A nanobody against a Desulfosporosinus 3D domain-containing protein

The surface that this nanobody covered was a patch of strands, with loops and a bit of helix at its edges. It belonged to a 3D domain-containing protein from Desulfosporosinus, of which our sequence may be a single domain. Every structure and binding effect here was computed, not measured.

The target: MGGLRPNLVVLFDTLPIGARVIVGTDSSEWVGNYGGVIDGVLFLTNARLFSNVGNPIDGIQSVVRIPIINLQYVSY

The starting nanobody: QVQLQESGGGLVQAGGSLRLSCAVSGITISTYNLYWYRQAPGKQRELVAIIEDDGEAEYADSAKGRFTISRDNTKNTVYLQMDNLKPEDTAVYYCNANDDDDNYWGQGTQVTVSS

Here is the predicted structure of the unmutated complex.
Amino acid sequence: MGGLRPNLVVLFDTLPIGARVIVGTDSSEWVGNYGGVIDGVLFLTNARLFSNVGNPIDGIQSVVRIPIINLQYVSY
Amino acid sequence: QVQLQESGGGLVQAGGSLRLSCAVSGITISTYNLYWYRQAPGKQRELVAIIEDDGEAEYADSAKGRFTISRDNTKNTVYLQMDNLKPEDTAVYYCNANDDDDNYWGQGTQVTVSS
């Protein structure tokens, strides 16, 4: 059964737009501002990607789209 | 000094239309992503639409087919055309502009849709 994870749905319902967050995927972390969710896709603004060892991979990106199904954790 | 000023809100009957404008000064919007958010009473602010610097637009499910985001770089302005309005569209609408380095917000404009 696909769909949004219940704990992430509750979190994003309470997280204010613009809050600074760290989101983890399988191999990396994004640090950016919470920009909202559309159709199960998380938008981060002014975001930067870090490797699992904490090294920045790219420069700051104005907007990044991360499918919520790919998230392992959100820290804020 | 950068300023984003929303206008065009007001009271409208259900089924009606409004066009919101966000006039921007202090920056040139051509390289910025532009957004409309809204916040209904007692709810968190939510993303309604985005239009990127290349003109590509995306919409929340609640807005698809009824709302159109557009940009006019020559007037330094972003628009939200809202058609077939419903009472649940009642909210303060905010524009937002960002690029790699900067992120700017307007003060909001009230939209009230009566049944």

Numbering ran sequentially along each chain, without an antibody scheme. The nanobody's framework lay over target I17, G35, I38 and F43, its CDR2 faced target R65, and CDR1 and CDR3 met target S62, with CDR3 also reaching target N46. Every mutation was made in the binder, on the running best.

Step 1. We began with D100G+N103G in CDR3. D100 had hydrogen-bonded to target N46 and S62, and N103 to N46. Once both were introduced, the predicted interaction weakened. G100 only grazed the target, G103 made no steady contact, and binder N98 and D99 each lost a hydrogen bond. Two glycines probably loosened the loop.

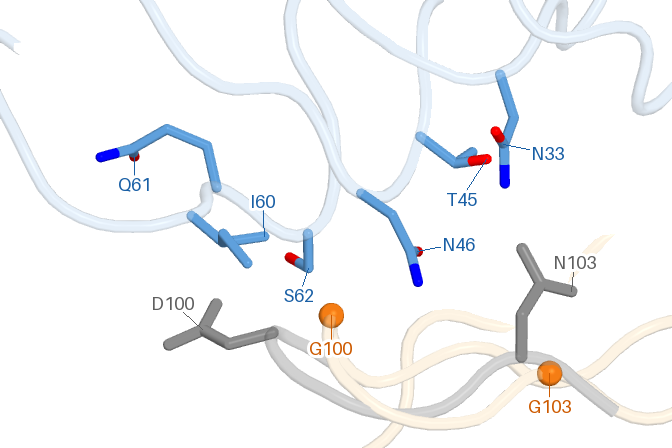
D100G+N103G, with old side chains gray, new ones orange, and target residues, including N46, I60 and S62, blue. Each close-up shows one of several predicted models, with close polar atoms joined by dashes; only those that persist from model to model count as bonds in the text.

Step 2. D100W replaced that same hydrogen-bonding aspartate with tryptophan. Predicted affinity fell far below the running best. The binder could not be placed reliably, perhaps because the large ring crowded the target's loops.

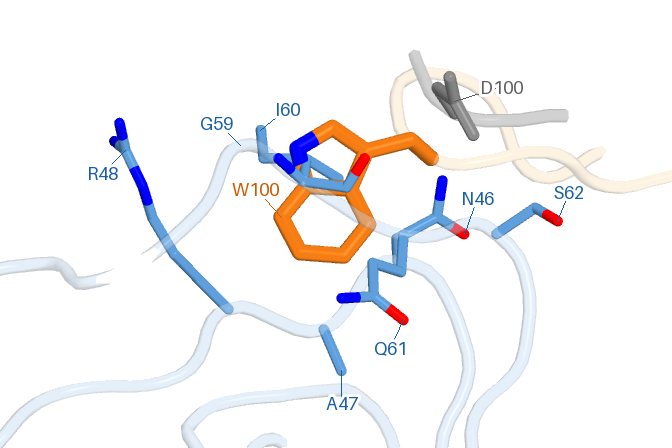
D100W laid onto the earlier pose, near target N46, I60 and S62.

Step 3. E52F+N103D changed CDR2's E52, salt-bridged to target R65, and N103, bonded to target N46. The computed change in binding was a large decrease. No dependable pose emerged, and either mutation could have been responsible.

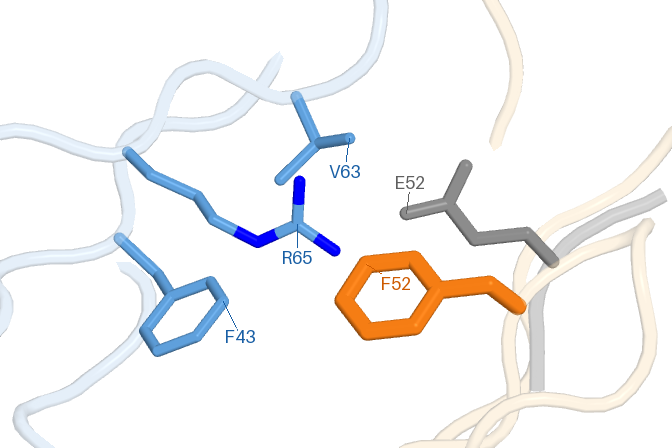
E52F beside target F43, V63 and R65.

Step 4. Y35L+D101T altered two light contacts: CDR1's Y35 had brushed target T45, S62 and V63, and CDR3's D101 target N46. Swapping them in gave a weaker predicted binder. L35 had no steady contact, while T101 still grazed N46. Binder N33 and I50 gained packing against target V63, but N98 lost its bond to target S62, which may have mattered more.

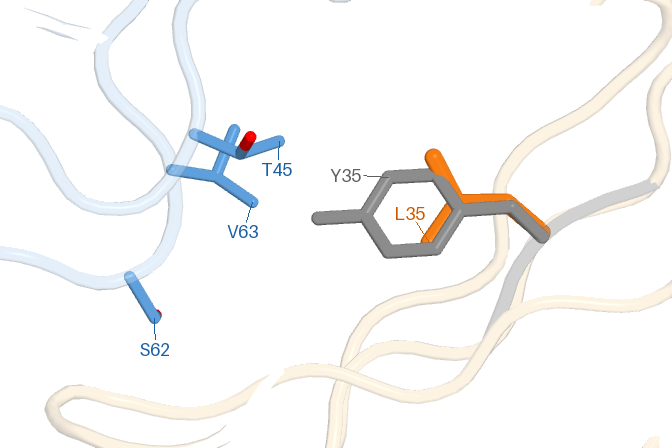
Y35L beside target T45, S62 and V63.

Step 5. N98V changed the CDR3 asparagine that hydrogen-bonded to both target N46 and the backbone of S62. With valine there, the modelled interaction weakened sharply. The pose became uncertain, plausibly because valine's side chain can make neither bond.

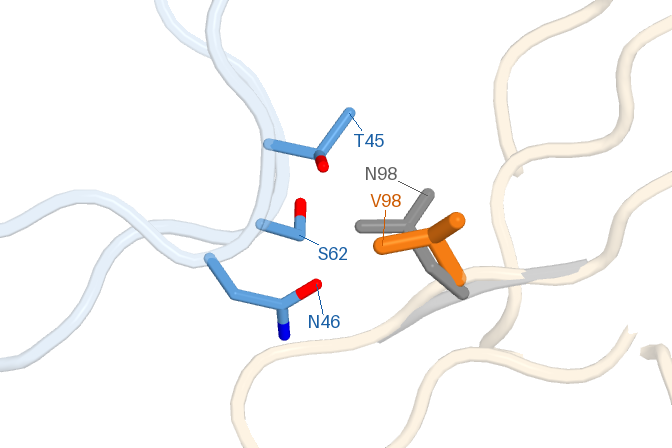
N98V laid onto the earlier pose, near target T45, N46 and S62.

Step 6. E58Y replaced CDR2's other salt bridge to target R65. Predicted affinity declined from the running best. There was no trustworthy pose to read, though the ring may have been too bulky beside target I38 and F43.

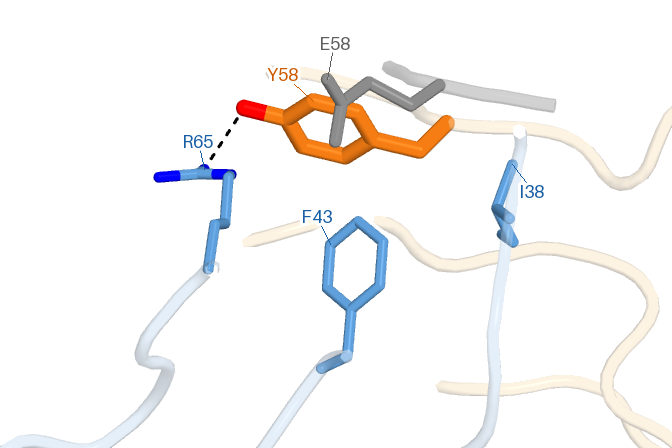
E58Y beside target I38, F43 and R65.

Step 7. N98D put a carboxylate in place of the amide linking target N46 and S62. Computed binding showed a large decrease. The model found no settled arrangement. Aspartate has nearly asparagine's shape but cannot donate a side-chain hydrogen bond, so the donor was probably needed.

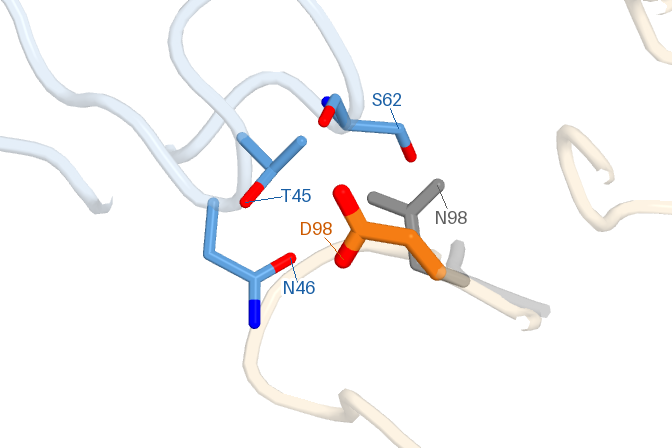
N98D beside target T45, N46 and S62.

Step 8. N103R exchanged another partner of target N46 for a long, positive side chain. The swap left a much weaker predicted binder. No reliable pose appeared; arginine may have disturbed the short, acidic CDR3.

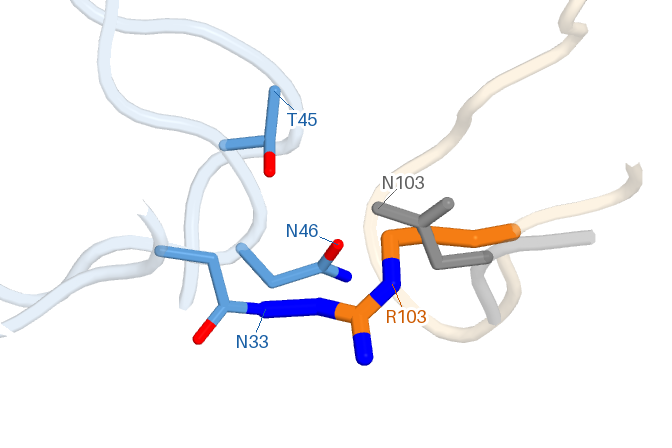
N103R beside target N33, T45 and N46.

Step 9. In N33L+I50L, CDR1's N33 had hydrogen-bonded to target S62, and CDR2's I50 had lightly touched target F43, V63 and R65. Once the leucines were in, the predicted interaction weakened greatly. The placement was doubtful, and their effects could not be separated.

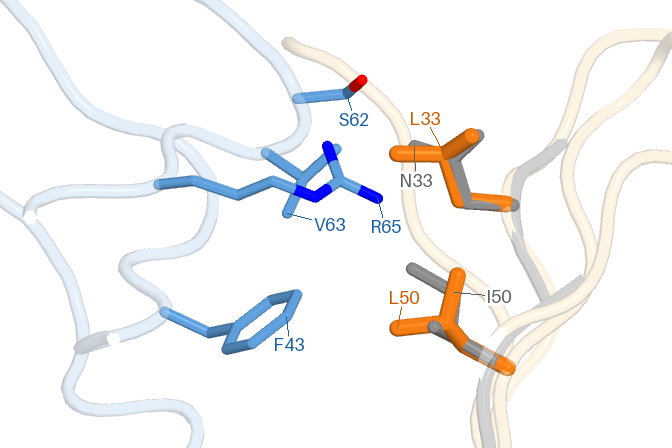
N33L+I50L laid onto the earlier pose, near target F43, S62, V63 and R65.

Step 10. N33G, on its own, removed the side chain bonded to target S62. Expected affinity dropped far below the running best. Again no convincing pose formed. Neither glycine nor leucine can supply that bond, which suggested that it helped anchor CDR1.

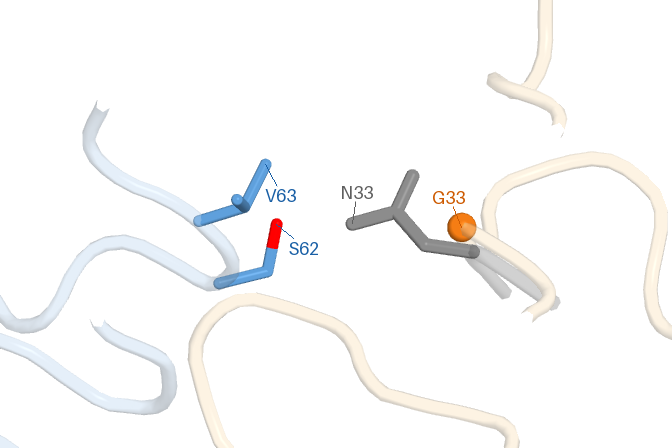
N33G beside target S62 and V63.

Step 11. E52D shortened a glutamate salt-bridged to target R65 by one carbon. Computed binding increased, and this became the running best. D52 only grazed R65, but binder I50 and E58 now packed against target F43. The shorter acid may have let CDR2 settle closer.

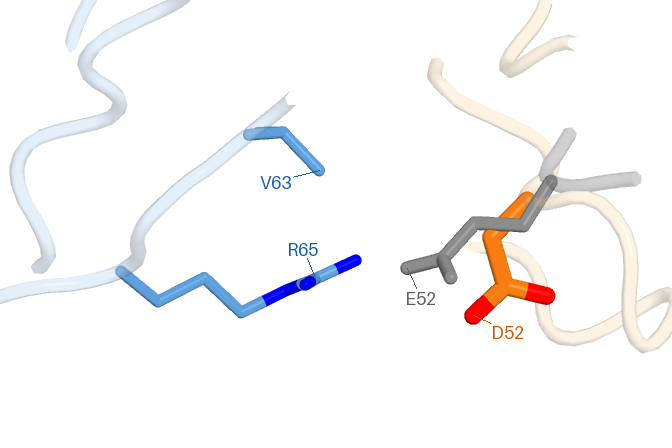
E52D beside target V63 and R65.

Step 12. Y59H changed a CDR2 tyrosine that had just brushed target I38. Swapping in histidine gave a stronger predicted binder, and it was kept. H59 only skimmed target I38 and D39, so the benefit was probably indirect. Binder D52 formed a salt bridge with target R65, N33 packed on target V63, and L47 on target G36. N103 lost its bond to target N46, which was evidently dispensable here.

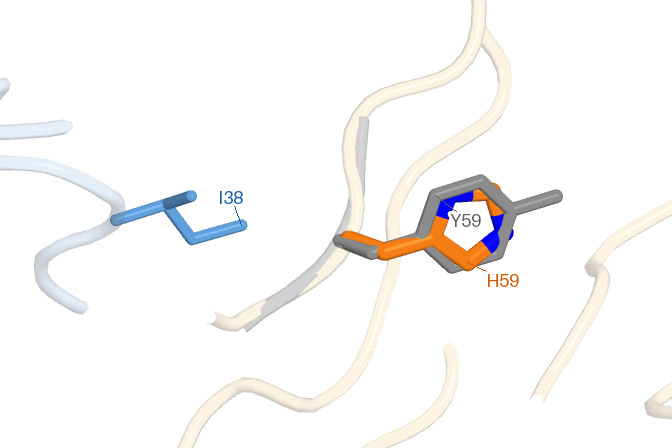
Y59H beside target I38.

Step 13. D100L replaced the aspartate that bonded to target N46 through its own backbone and to the backbone of target S62. With leucine introduced, the predicted interaction weakened. L100 kept the N46 bond and packed on target I60, Q61 and S62, while binder N98 gained contact with target T45. The extra packing apparently did not make up for losing the acid.

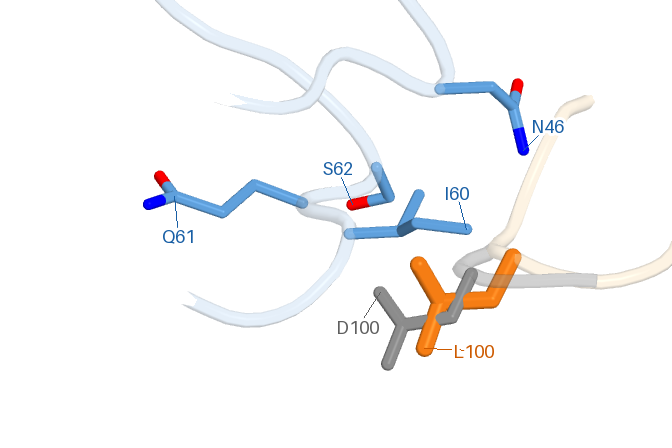
D100L beside target N46, I60, Q61 and S62.

Step 14. D52F+D99Y replaced D52, salt-bridged to target R65, and CDR3's D99, whose backbone bonded to target N46. Predicted affinity declined from the running best. F52 packed on target V63 and R65, but Y99 merely grazed target S62. Despite some gains in CDR3, binder N33 lost its hold on target S62 and V63, and L47 on target F43. The two rings may have shifted the binder.

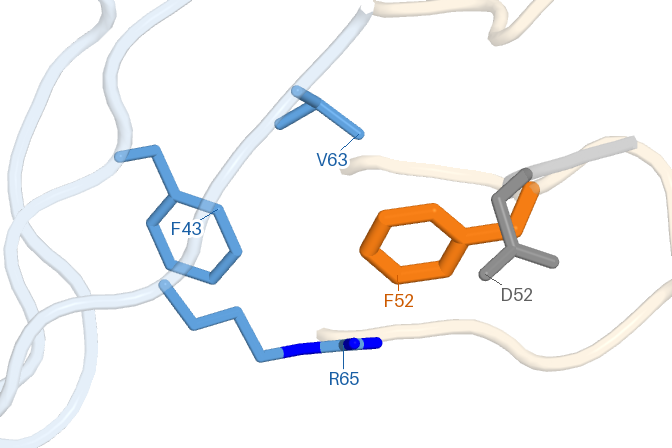
D52F beside target F43, V63 and R65.

Step 15. E58A+D100E changed E58, which touched target F43 and bridged to R65, and D100, bonded to target N46 and S62. Computed binding increased, and both were carried forward. A58 packed on target I38. E100 kept the backbone bond to N46 and traded the S62 bond for packing on target I60 and S62, while binder Q44 lost its packing on target T14. Perhaps one acid sufficed for R65 and the longer acid fitted the loop, but neither mutation was tested alone.

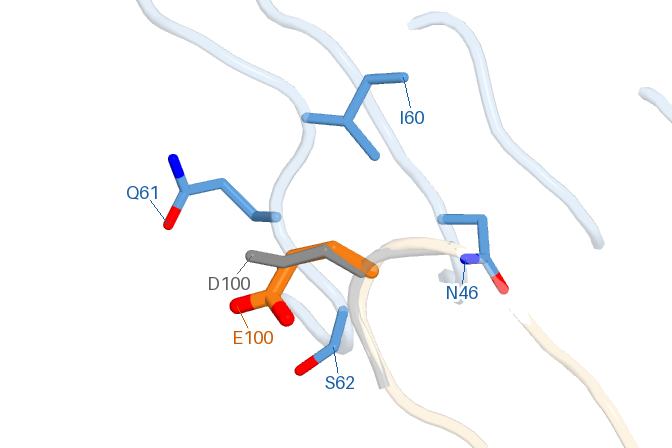
D100E beside target N46, I60, Q61 and S62.

Step 16. N98Q+D99E lengthened two partners of target N46, the first also bonded to target S62. Swapping them in produced a far weaker predicted binder. No secure pose remained, hinting that these hydrogen bonds depended on exact reach, though either mutation could have disrupted them.

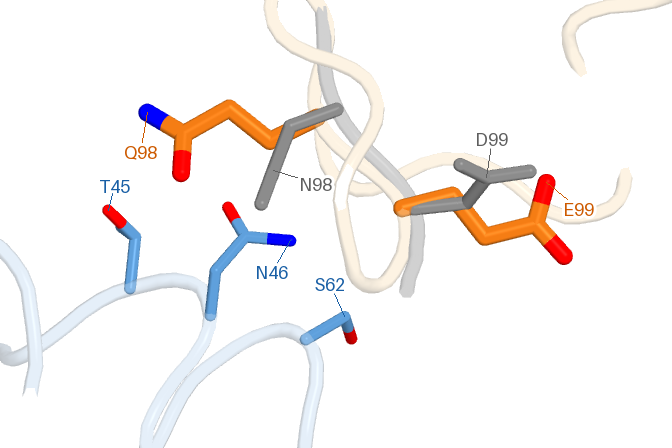
N98Q+D99E laid onto the earlier pose, near target T45, N46 and S62.

Step 17. N98D returned in the current design, where N98 still linked target N46 and S62. Once it was introduced, the modelled interaction weakened. D98 only grazed target T45 and S62, and binder D99 lost its bond to N46, although E100 gained packing on target Q61. This again pointed to a need for the amide.

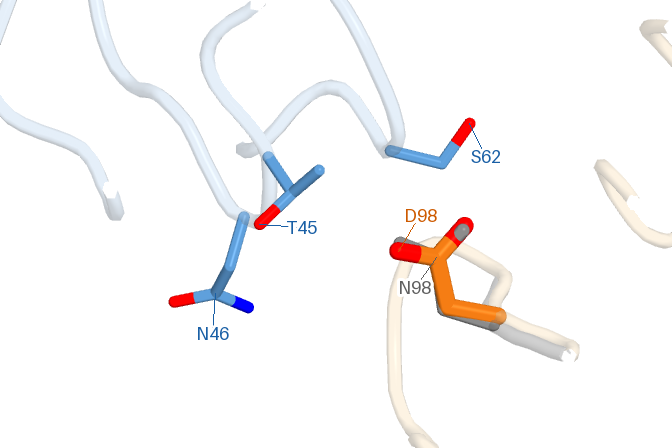
N98D beside target T45, N46 and S62.

Step 18. E100Y replaced the glutamate that bonded to target N46 and packed on I60 and S62. Predicted affinity fell below the running best. Y100 packed on target I60, Q61 and S62, but both it and binder D99 lost their backbone bonds to N46. The ring probably pulled the loop out of position.

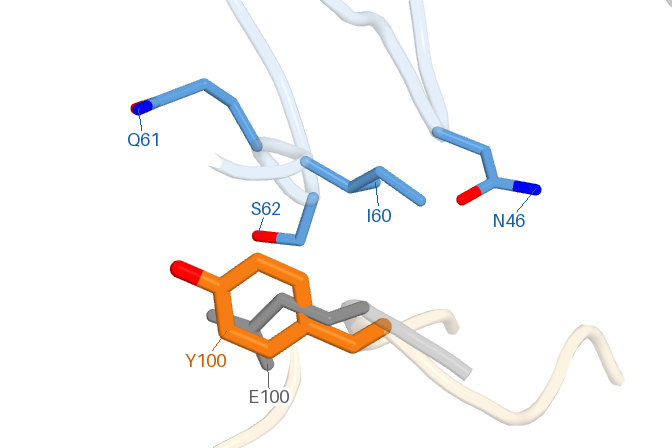
E100Y beside target N46, I60, Q61 and S62.

Step 19. I50D+D99I changed I50, packed against target F43, and D99, backbone-bonded to target N46. The computed change was a large decrease in binding. The pose was unresolved. Burying a charge against phenylalanine was likely costly, but D99I may also have contributed.

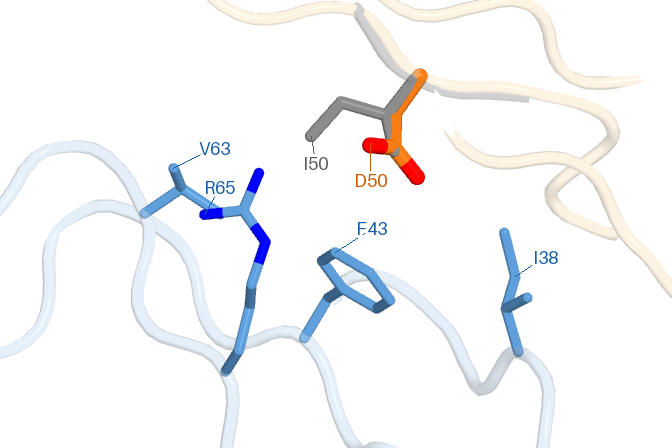
I50D laid onto the earlier pose, near target I38, F43, V63 and R65.

The best design overall came from step 15 and carried E52D+E58A+Y59H+D100E. It was predicted to bind far better than the starting nanobody, with a confidently modelled interface.

Its sequence: QVQLQESGGGLVQAGGSLRLSCAVSGITISTYNLYWYRQAPGKQRELVAIIDDDGEAAHADSAKGRFTISRDNTKNTVYLQMDNLKPEDTAVYYCNANDEDDNYWGQGTQVTVSS

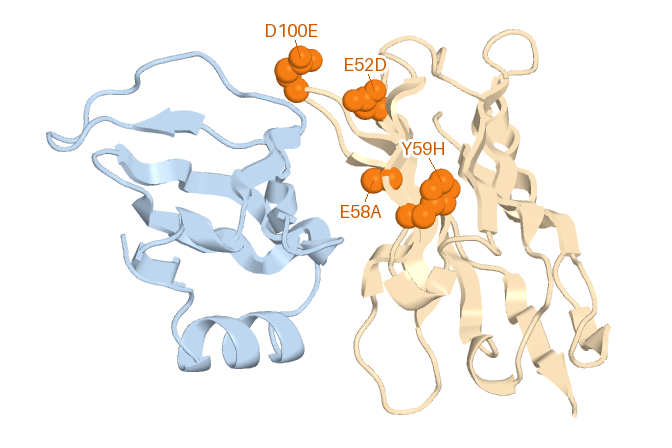
The final complex, with the target pale blue, the binder pale orange, and side chains that differ from the start as orange spheres.

So what did this target want? The predictions favored asparagines at binder 33 and 98, to bond with target S62 and, from 98, N46. They favored an acid at 100, although no salt bridge explained that preference, and CDR3 backbone bonds to target N46. In CDR2 they favored isoleucine at 50 against target F43, a short acid at 52 for target R65, histidine at 59 and, alongside E100, alanine at 58.

The framework contacts were never varied. Binder Y37, R45 and W105 covered target I17, L47 lay on target G36, I38 and F43, Q44 bonded to target T14, and K64 paired with target D39, despite binder D61's like charge nearby.

The predictions argued against replacing N33 or N98, putting arginine at 103, or placing aromatic rings at 58 or 100. Less certainly, because those mutations came in pairs, they also disfavored rings at 52 and 99, a charge at 50 and glycines in CDR3.